# A nanobody against an HPt domain

The target is an HPt domain-containing protein from a Syntrophobacteraceae bacterium: MERVEGDRELLRELLHLYFQEYPKLLAGISLAIDSRQADHVERLAHSLKSALLNLSAKPAADAAYHVERLGRDSKFQEAAASLTLLKKQLEVLHNAMVQHLKTSLP

The starting binder is a nanobody (VHH): QVQLVESGGGLVQPGGSLRLSCVASGFTEDDLLANWFRQAPGKEREFVAGVILVLGRTYYADSVKGRFTVSRDDAKNTVYLQMNSLKPEDTGVYYCKRDYLYTPEDLWGQGTQVTVSS

A model of the two together, with the target as the first chain:
């Protein structure tokens, strides 16, 4: 691996920030769907997609994009179903990241 | 298993007030969102009010803004809906919906009846 010690610490800090922020984004998306705020669904799902792309989590990012598009089109019932699938992917991703941090510690 | 129980409904006159409660049973450490919905006879459930619990951000349907307030008591694992200046149009069954981190399905209570009539 070409990374220096600073790169490992930077990744750890980025994961910590993500762990603090994504539950807030997820809750916001769910509220926006329930309250039929199409532009909020689109904007919040876009933000989650961007965070996931920064972590190279493409399958989860694609799921977030699907929610973003459904929100733009005001398809709230479909967005709710898509959100359920996204939650499952985010749980899998979360557990993988936690396990990675455990096994990479000195 | 987490279960939601709504209470506090009843019969009131126009202009009156009611306070609804939604109690979650079971362990609910990652409570993300609490929403209230209502359903009048012959109509679909409609959103009334909600709160993103970690942010304290609330949202209200236009028809209830300024009259209804959502609040929470974390020690009792309870979310409230304070309903003031009640109108006949507020009549219906009120449902609590909770969203938890990684819970795949929506969690709903059984509902509590609110009737506003002279």
């Amino acid at each position: 691996m070409e990374r220096v010690e600073g790169d490992r610490e930077l990744l750890r800090e980025l994961l910590h920030l993500y762990f603090q922020e994504y539950p807030k984004l997820l809750a916001g998306i769910s509220l926006a769907i329930d309250s039929r705020q199409a532009d909020h669904v689109e904007r919040l799902a876009h933000s989650l997609k961007s965070a996931l792309l920064n972590l190279s989590a493409k399958p989860a990012a694609d799921a977030a994009y699907h929610v973003e598009r459904l929100g733009r089109d005001s398809k709230f019932q479909e967005a709710a179903a898509s959100l359920t699938l996204l939650k499952k992917q985010l749980e899998v991703l979360h557990n993988a990241m936690v396990q990675h941090l455990k096994t990479s510690l000195p | 298993q987490v279960q939601l129980v709504e209470s506090g409904g009843g019969l009131v006159q126009p202009g009156g007030s009611l306070r609804l409660s939604c109690v979650a049973s079971g362990f609910t450490e990652d409570d993300l969102l609490a929403n209230w919905f209502r359903q009048a006879p012959g109509k679909e459930r409609e959103f009334v009010a909600g709160v993103i619990l970690v942010l304290g951000r609330t949202y209200y349907a236009d028809s209830v803004k300024g009259r209804f307030t959502v609040s929470r008591d974390d020690a009792k694992n309870t979310v409230y809906l304070q309903m003031n200046s009640l109108k006949p149009e507020d009549t219906g069954v009120y449902y609590c919906k909770r969203d938890y981190l990684y819970t795949p399905e929506d969690l709903w209570g059984q509902g509590t009846q609110v009737t506003v009539s002279s």

The site is mostly helical. The binder's CDR1 and CDR2 loops and framework cover a stretch from target Pro23 to Ser35, where binder Asn35 and Lys97 make polar bonds to target Asp34. CDR3 reaches across to target Lys87, Lys88 and His94. Residues are numbered sequentially along each chain, not by an antibody scheme.

All structures and outcomes here are computed predictions, and none is an experimental measurement. Each variant is built on the running best and compared with it.

## Around target Leu31 and Pro23

Problem 1. Binder Leu33 in CDR1 rests on target Ser30 and Leu31, and Tyr59 in CDR2 also meets that leucine. What do Leu33→Met and Tyr59→Ile do together?

Solution. They are predicted to impair binding, and the variant has no dependable placement on the target. A more flexible chain at 33 or the missing ring at 59 could loosen the cover over target Leu31, but their effects cannot be separated.

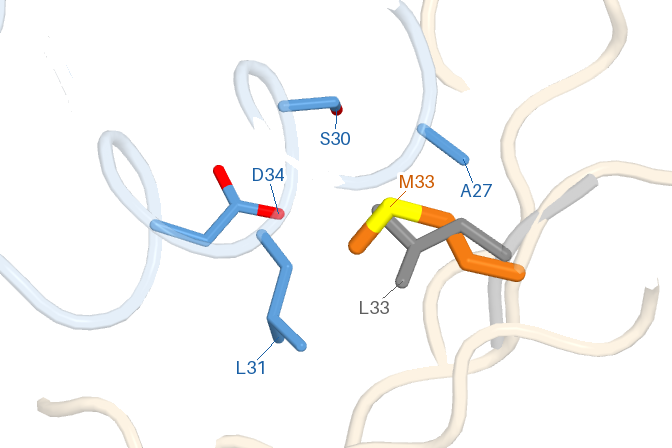
Leu33→Met near target Ala27, Ser30, Leu31 and Asp34, with the old side chain gray, the new one orange and target residues blue. The close-ups each come from a single predicted structure, whose polar contacts are dashed; the description keeps to bonds found in a majority of the models.

Problem 2. Binder Gly50 in CDR2 makes no consistent target contact. How does Gly50→Leu fare?

Solution. Binding is predicted to be greatly impaired, with no reliable docking. Position 50 lies near target Leu31, so the absence of a side chain probably leaves room that the interface needs.

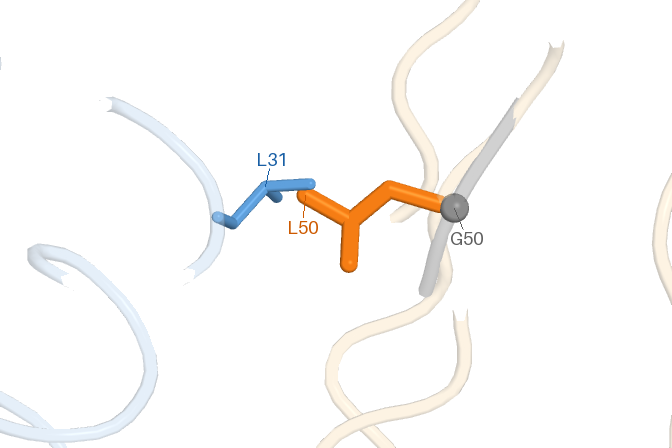
Gly50→Leu beside target Leu31, with the variant laid onto the earlier design's pose.

Problem 3. Binder Leu101 in CDR3 lies against target Tyr22 and Pro23. What follows from Leu101→Arg?

Solution. The swap is predicted to impair binding and leaves the complex uncertain. These two rings offer a largely nonpolar surface, which likely suits a compact hydrocarbon better than a long, charged chain.

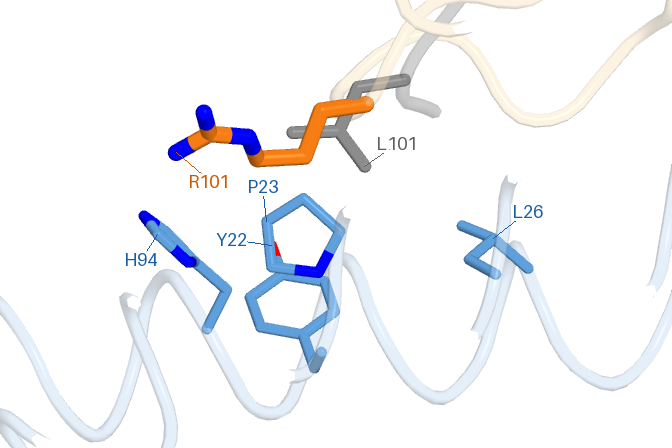
Leu101→Arg near target Tyr22, Pro23, Leu26 and His94.

Problem 4. Binder Leu33 touches target Ser30 and Leu31, while Tyr102 in CDR3 leans on target His94. What happens with Leu33→Tyr and Tyr102→Trp?

Solution. The pair is predicted to impair binding severely, and no trustworthy pose emerges. Both side chains grow, so crowding is plausible, though either could be responsible.

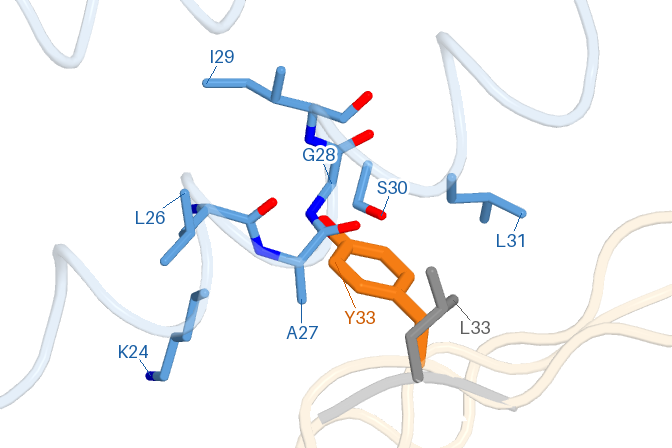
Leu33→Tyr near target Ala27, Ser30 and Leu31, with the variant laid onto the earlier design's pose.

Problem 5. The same binder residues, Leu33 on target Ser30 and Leu31 and Tyr102 on target His94, now undergo Leu33→Val and Tyr102→Gly. What is the result?

Solution. Predicted binding is about unchanged, and the running best stays. Val33 sits against target Ala27 and Leu31, binder Leu32 gains target Leu26, and Gly102 only grazes target Glu91. A closer CDR1 fit may offset the lost ring, or both swaps may matter little.

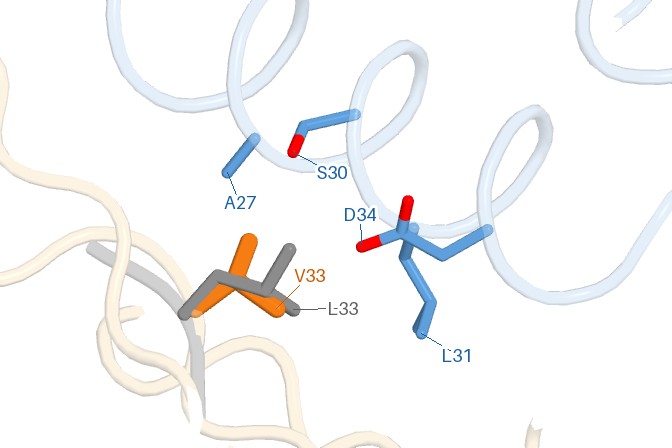
Leu33→Val among target Ala27, Ser30, Leu31 and Asp34.

Problem 6. Binder Leu33 and CDR2's Ile52 both contact target Leu31, and Leu33 also meets Ser30. How do Leu33→Ile and Ile52→Val perform?

Solution. Although conservative, they are predicted to impair binding sharply, leaving no settled pose. Shifting a branch at 33 and removing a carbon at 52 both preserve hydrophobicity, which suggests that exact shape matters at one or both positions.

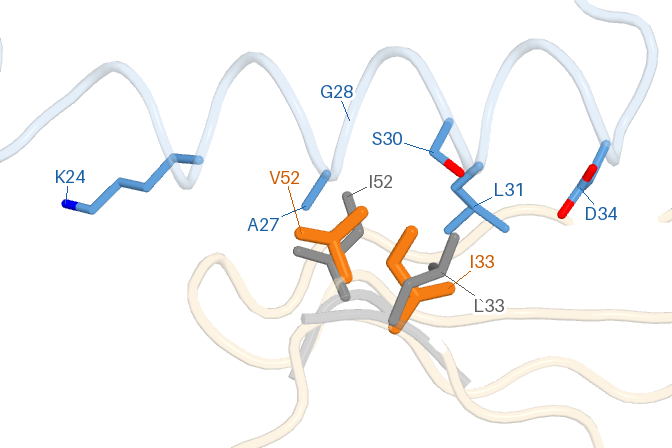
Leu33→Ile and Ile52→Val near target Ala27, Ser30 and Leu31.

## The CDR3 edge and the neighbouring loops

Problem 7. Binder Glu105 in CDR3 has no regular partner on the target. What does Glu105→Asp do?

Solution. It leaves predicted binding much the same and is not kept. Asp105 retains the charge and merely brushes target Thr84, so this position seems to contribute little in this design.

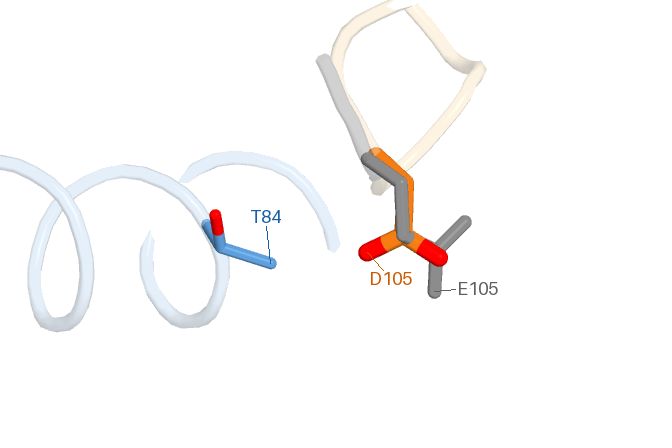
Glu105→Asp beside target Thr84.

Problem 8. Binder Val54 in CDR2 makes glancing contact with target Lys24. What comes of Val54→Trp?

Solution. This swap is predicted to impair binding, and the binder's position becomes unclear. Lysine's hydrocarbon stem can support nonpolar contact, but a rigid double ring may be too bulky here.

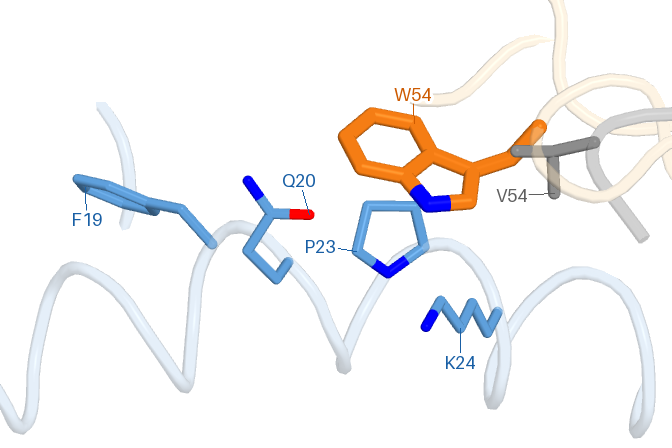
Val54→Trp near target Phe19, Gln20, Pro23 and Lys24.

Problem 9. Binder Ile52 nestles against target Leu31. How does Ile52→Tyr compare?

Solution. It is predicted to impair binding heavily, with no credible docked arrangement. The space against the target helix probably cannot hold a ring and its hydroxyl.

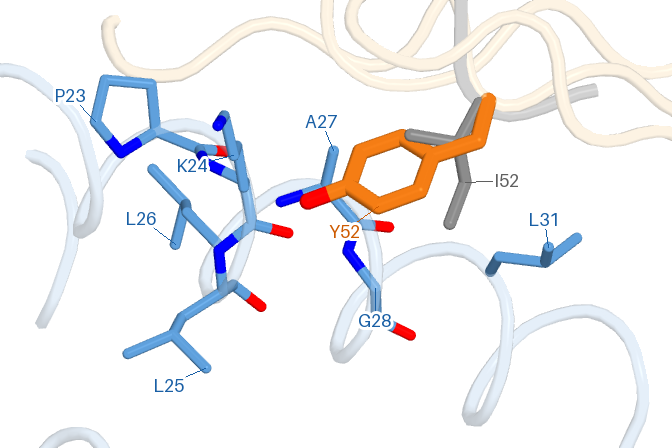
Ile52→Tyr near target Ala27, Gly28 and Leu31, with the variant laid onto the earlier design's pose.

Problem 10. Binder Leu32 in CDR1 contacts target Pro23, and Leu101 contacts both Tyr22 and Pro23. What is the effect of Leu32→Glu with Leu101→Phe?

Solution. Together they are predicted to impair binding greatly, and the pose is unresolved. One puts charge on a nonpolar patch and the other adds bulk beside it. Either could explain the loss.

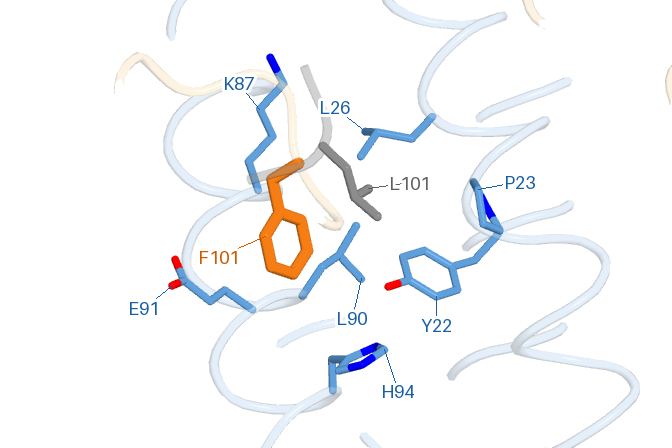
Leu101→Phe near target Tyr22, Pro23, Leu26 and His94.

## Along the two target helices

Problem 11. Binder Leu33 lies on target Ser30 and Leu31, whereas Leu53 in CDR2 has no steady target contact. What do Leu33→Val and Leu53→Phe produce?

Solution. They are predicted to improve binding greatly, and this variant becomes the running best. Val33 again meets target Ala27 and Leu31, and binder Leu32 again reaches target Leu26, suggesting that the shorter side chain lets CDR1 settle closer. Phe53 forms no lasting target contact, though it might shape CDR2. Neither swap is tested alone, so the credit belongs to the pair.

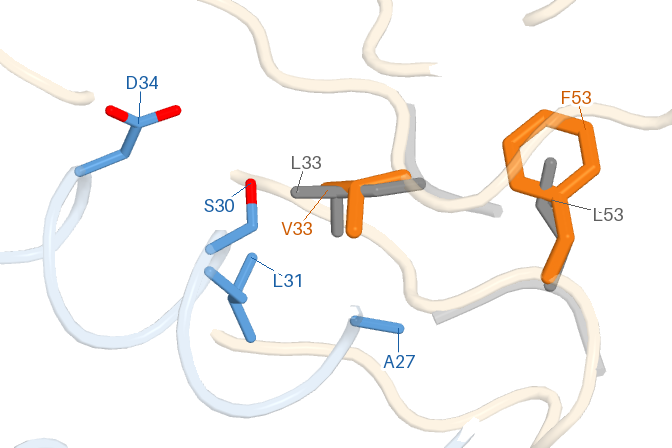
Leu33→Val and Leu53→Phe, with target Ala27, Ser30, Leu31 and Asp34.

Problem 12. In the new running best, binder Tyr102 hydrogen-bonds to target Tyr22 and rests on Glu91. What does Tyr102→Phe change?

Solution. Removing the hydroxyl is predicted to improve binding, and the swap is carried forward. Phe102 lies against target Glu91 and His94, while binder Leu32 gains contact with target Pro23. Nonpolar packing here is apparently worth more than the hydrogen bond, which may barely repay the hydroxyl's loss of water.

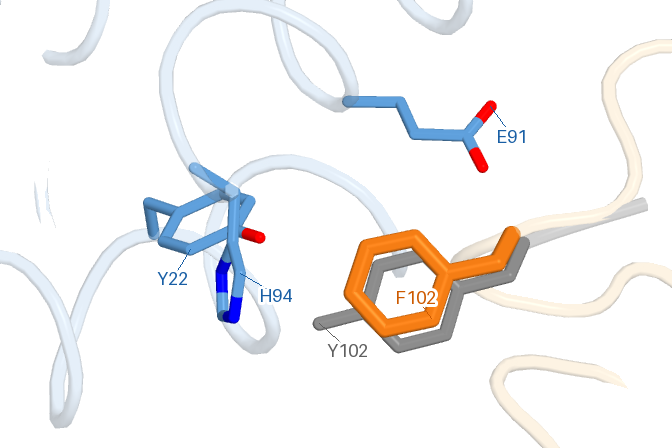
Tyr102→Phe among target Tyr22, Glu91 and His94.

## The margins of CDR1 and CDR3

Problem 13. Binder Asp31 in CDR1 has no persistent target contact. What happens with Asp31→Gly?

Solution. The swap is predicted to impair binding. Gly31 also stays off the target, while target Leu31 loses binder Phe47 and gains binder Tyr59. These shifts do not clearly explain the result, but glycine may loosen the loop that positions Leu32 and Val33.

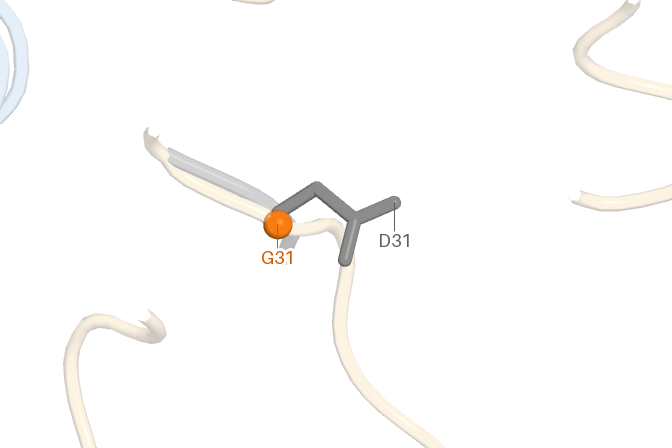
Asp31→Gly, with no target residue close enough to be drawn.

Problem 14. Binder Asp30, like Asp31, lacks a steady target partner. How do Asp30→Gly and Asp31→Gly fare together?

Solution. Predicted binding is much impaired. Neither glycine engages the target, and binder Tyr59 moves from target Ser35 and Gln37 to Leu31. The loss exceeds that from Asp31→Gly alone, consistent with added loop flexibility or the removal of more negative charge.

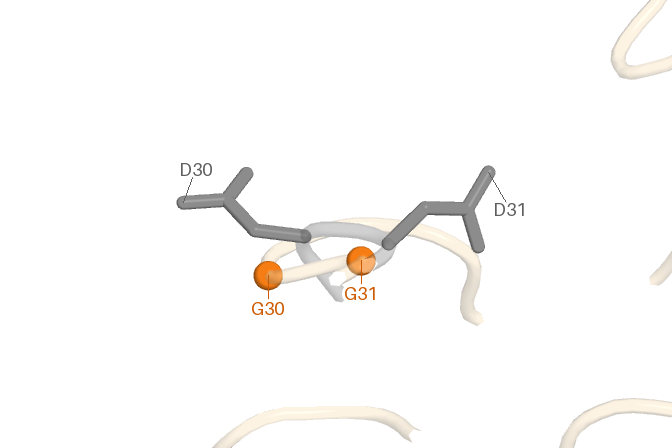
Asp30→Gly and Asp31→Gly, with no target residue near enough to be drawn.

Problem 15. Binder Glu105 now lightly touches target Thr84 and Lys88. What does Glu105→Asp do in this setting?

Solution. This time it is predicted to impair binding. Asp105 keeps no regular target contact, and binder Tyr59 picks up target Leu31. Glutamate's extra reach may count now that it approaches both residues, which would explain why the same swap was neutral earlier.

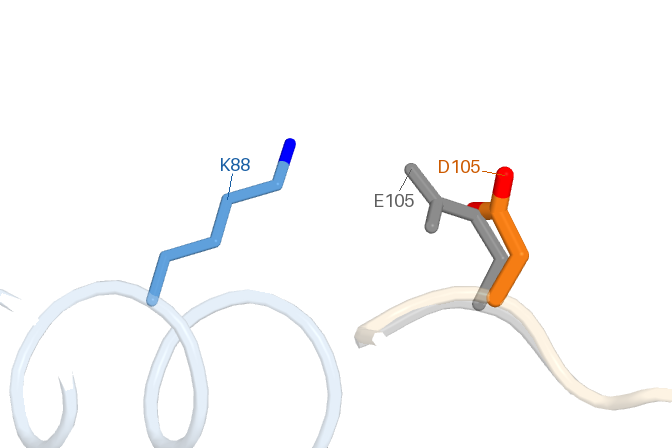
Glu105→Asp near target Lys88.

## Target Pro23 and the helix bearing Lys87

Problem 16. Binder Val54 now sits against target Lys24, and Asp106 in CDR3 has no stable target contact. What follows from Val54→Ile and Asp106→Pro?

Solution. The pair is predicted to improve binding and joins the running best. Ile54 spans target Pro23 and Lys24, plausibly adding nonpolar contact without tryptophan's bulk. Pro106 stays off the target but may stiffen CDR3. Their separate contributions are unknown.

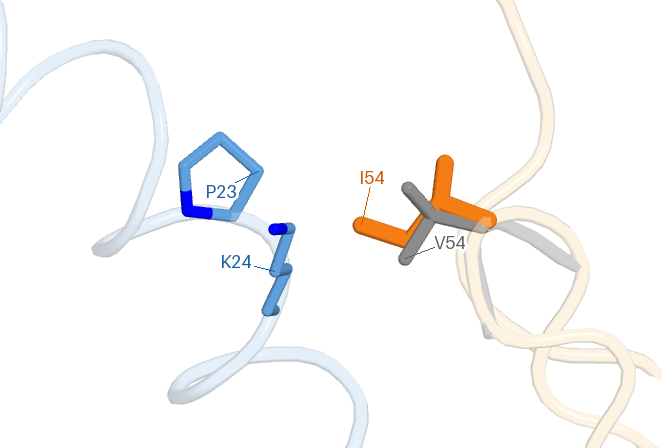
Val54→Ile beside target Pro23 and Lys24.

Problem 17. Binder Phe102 covers target Glu91 and His94. How does Phe102→Leu compare?

Solution. Predicted binding holds about level, so Phe102 stays. Leu102 keeps target His94 but loses Glu91, and binder Pro104 gains target Lys87. A nonpolar side chain seems sufficient here even without a ring.

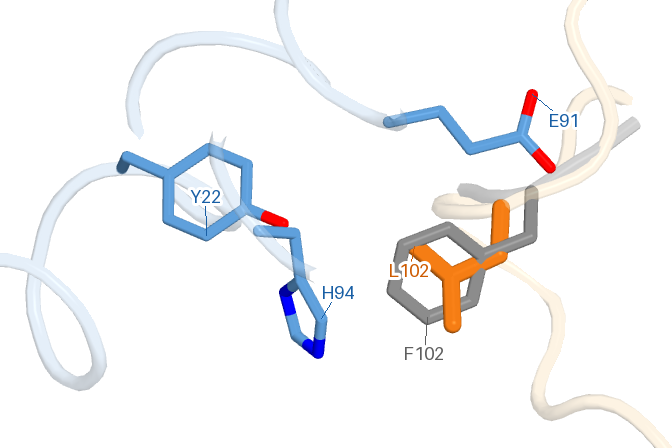
Phe102→Leu among target Tyr22, Glu91 and His94.

Problem 18. Binder Leu32 contacts target Pro23, Leu26 and Ala27, and the backbone of Tyr100 in CDR3 hydrogen-bonds to target Lys87. What do Leu32→Lys and Tyr100→Asp do?

Solution. They are predicted to impair binding severely. Lys32 only skims target Pro23 and Ala27, and Asp100 scarcely meets Lys87 despite their opposite charges. Binder Leu101 gains target Leu26, but Ile54 leaves Pro23, Lys97 loses its packing against Asp34, and Thr103 loses its backbone bond to Lys87. Charge on the nonpolar patch, a disturbed CDR3, or both could be the cause.

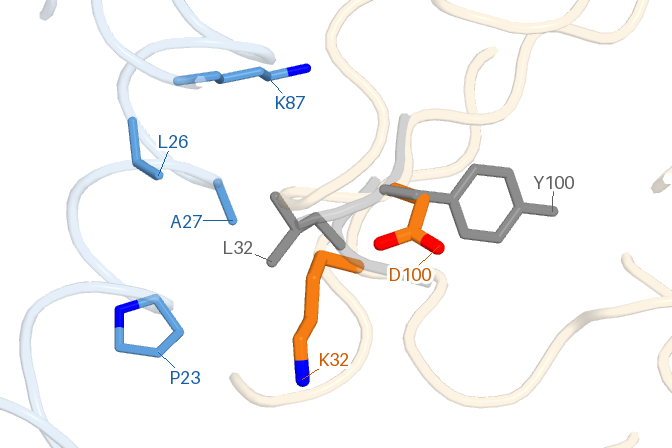
Leu32→Lys and Tyr100→Asp near target Pro23, Leu26, Ala27 and Lys87.

## What this target wants

The overall best carries Leu33→Val, Leu53→Phe, Val54→Ile, Tyr102→Phe and Asp106→Pro. It is predicted to bind far better than the start, with a confidently modelled interface.

Its sequence is: QVQLVESGGGLVQPGGSLRLSCVASGFTEDDLVANWFRQAPGKEREFVAGVIFILGRTYYADSVKGRFTVSRDDAKNTVYLQMNSLKPEDTGVYYCKRDYLFTPEPLWGQGTQVTVSS

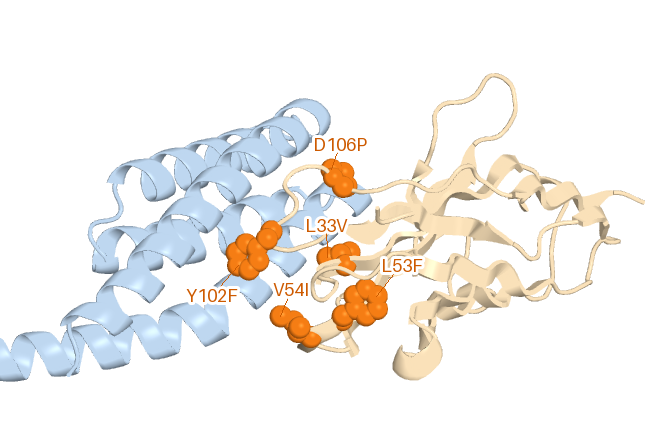
The final complex, with the target pale blue, the binder pale orange and side chains that differ from the start as orange spheres.

The predictions favor compact nonpolar side chains along the target helix from Tyr22 to Leu31. Binder Leu32 covers Pro23, Leu26 and Ala27; Val33 and Ile52 share Ala27 and Leu31; Ile54 and Leu55 meet Lys24; and Leu101 rests on Tyr22. Binder Phe47 also covers target Leu31, with room apparently left by Gly50. At binder position 102, phenylalanine or leucine suits target His94.

Polar contacts flank this patch. Binder Asn35 and Lys97 bond to target Asp34, Asp99 bonds to target Ser30 and Lys87, and the backbones of Tyr100 and Thr103 hold Lys87. These appear in the best model, though none is tested in isolation.

The predictions also favor keeping binder Asp30, Asp31 and Glu105, and keeping Phe53 and Pro106 with the swaps they accompanied. They argue against bulky side chains at binder positions 50, 52 and 54, arginine at 101, and glycines at 30 and 31. Charge at 32 also looks unfavorable, although that evidence comes only from paired swaps.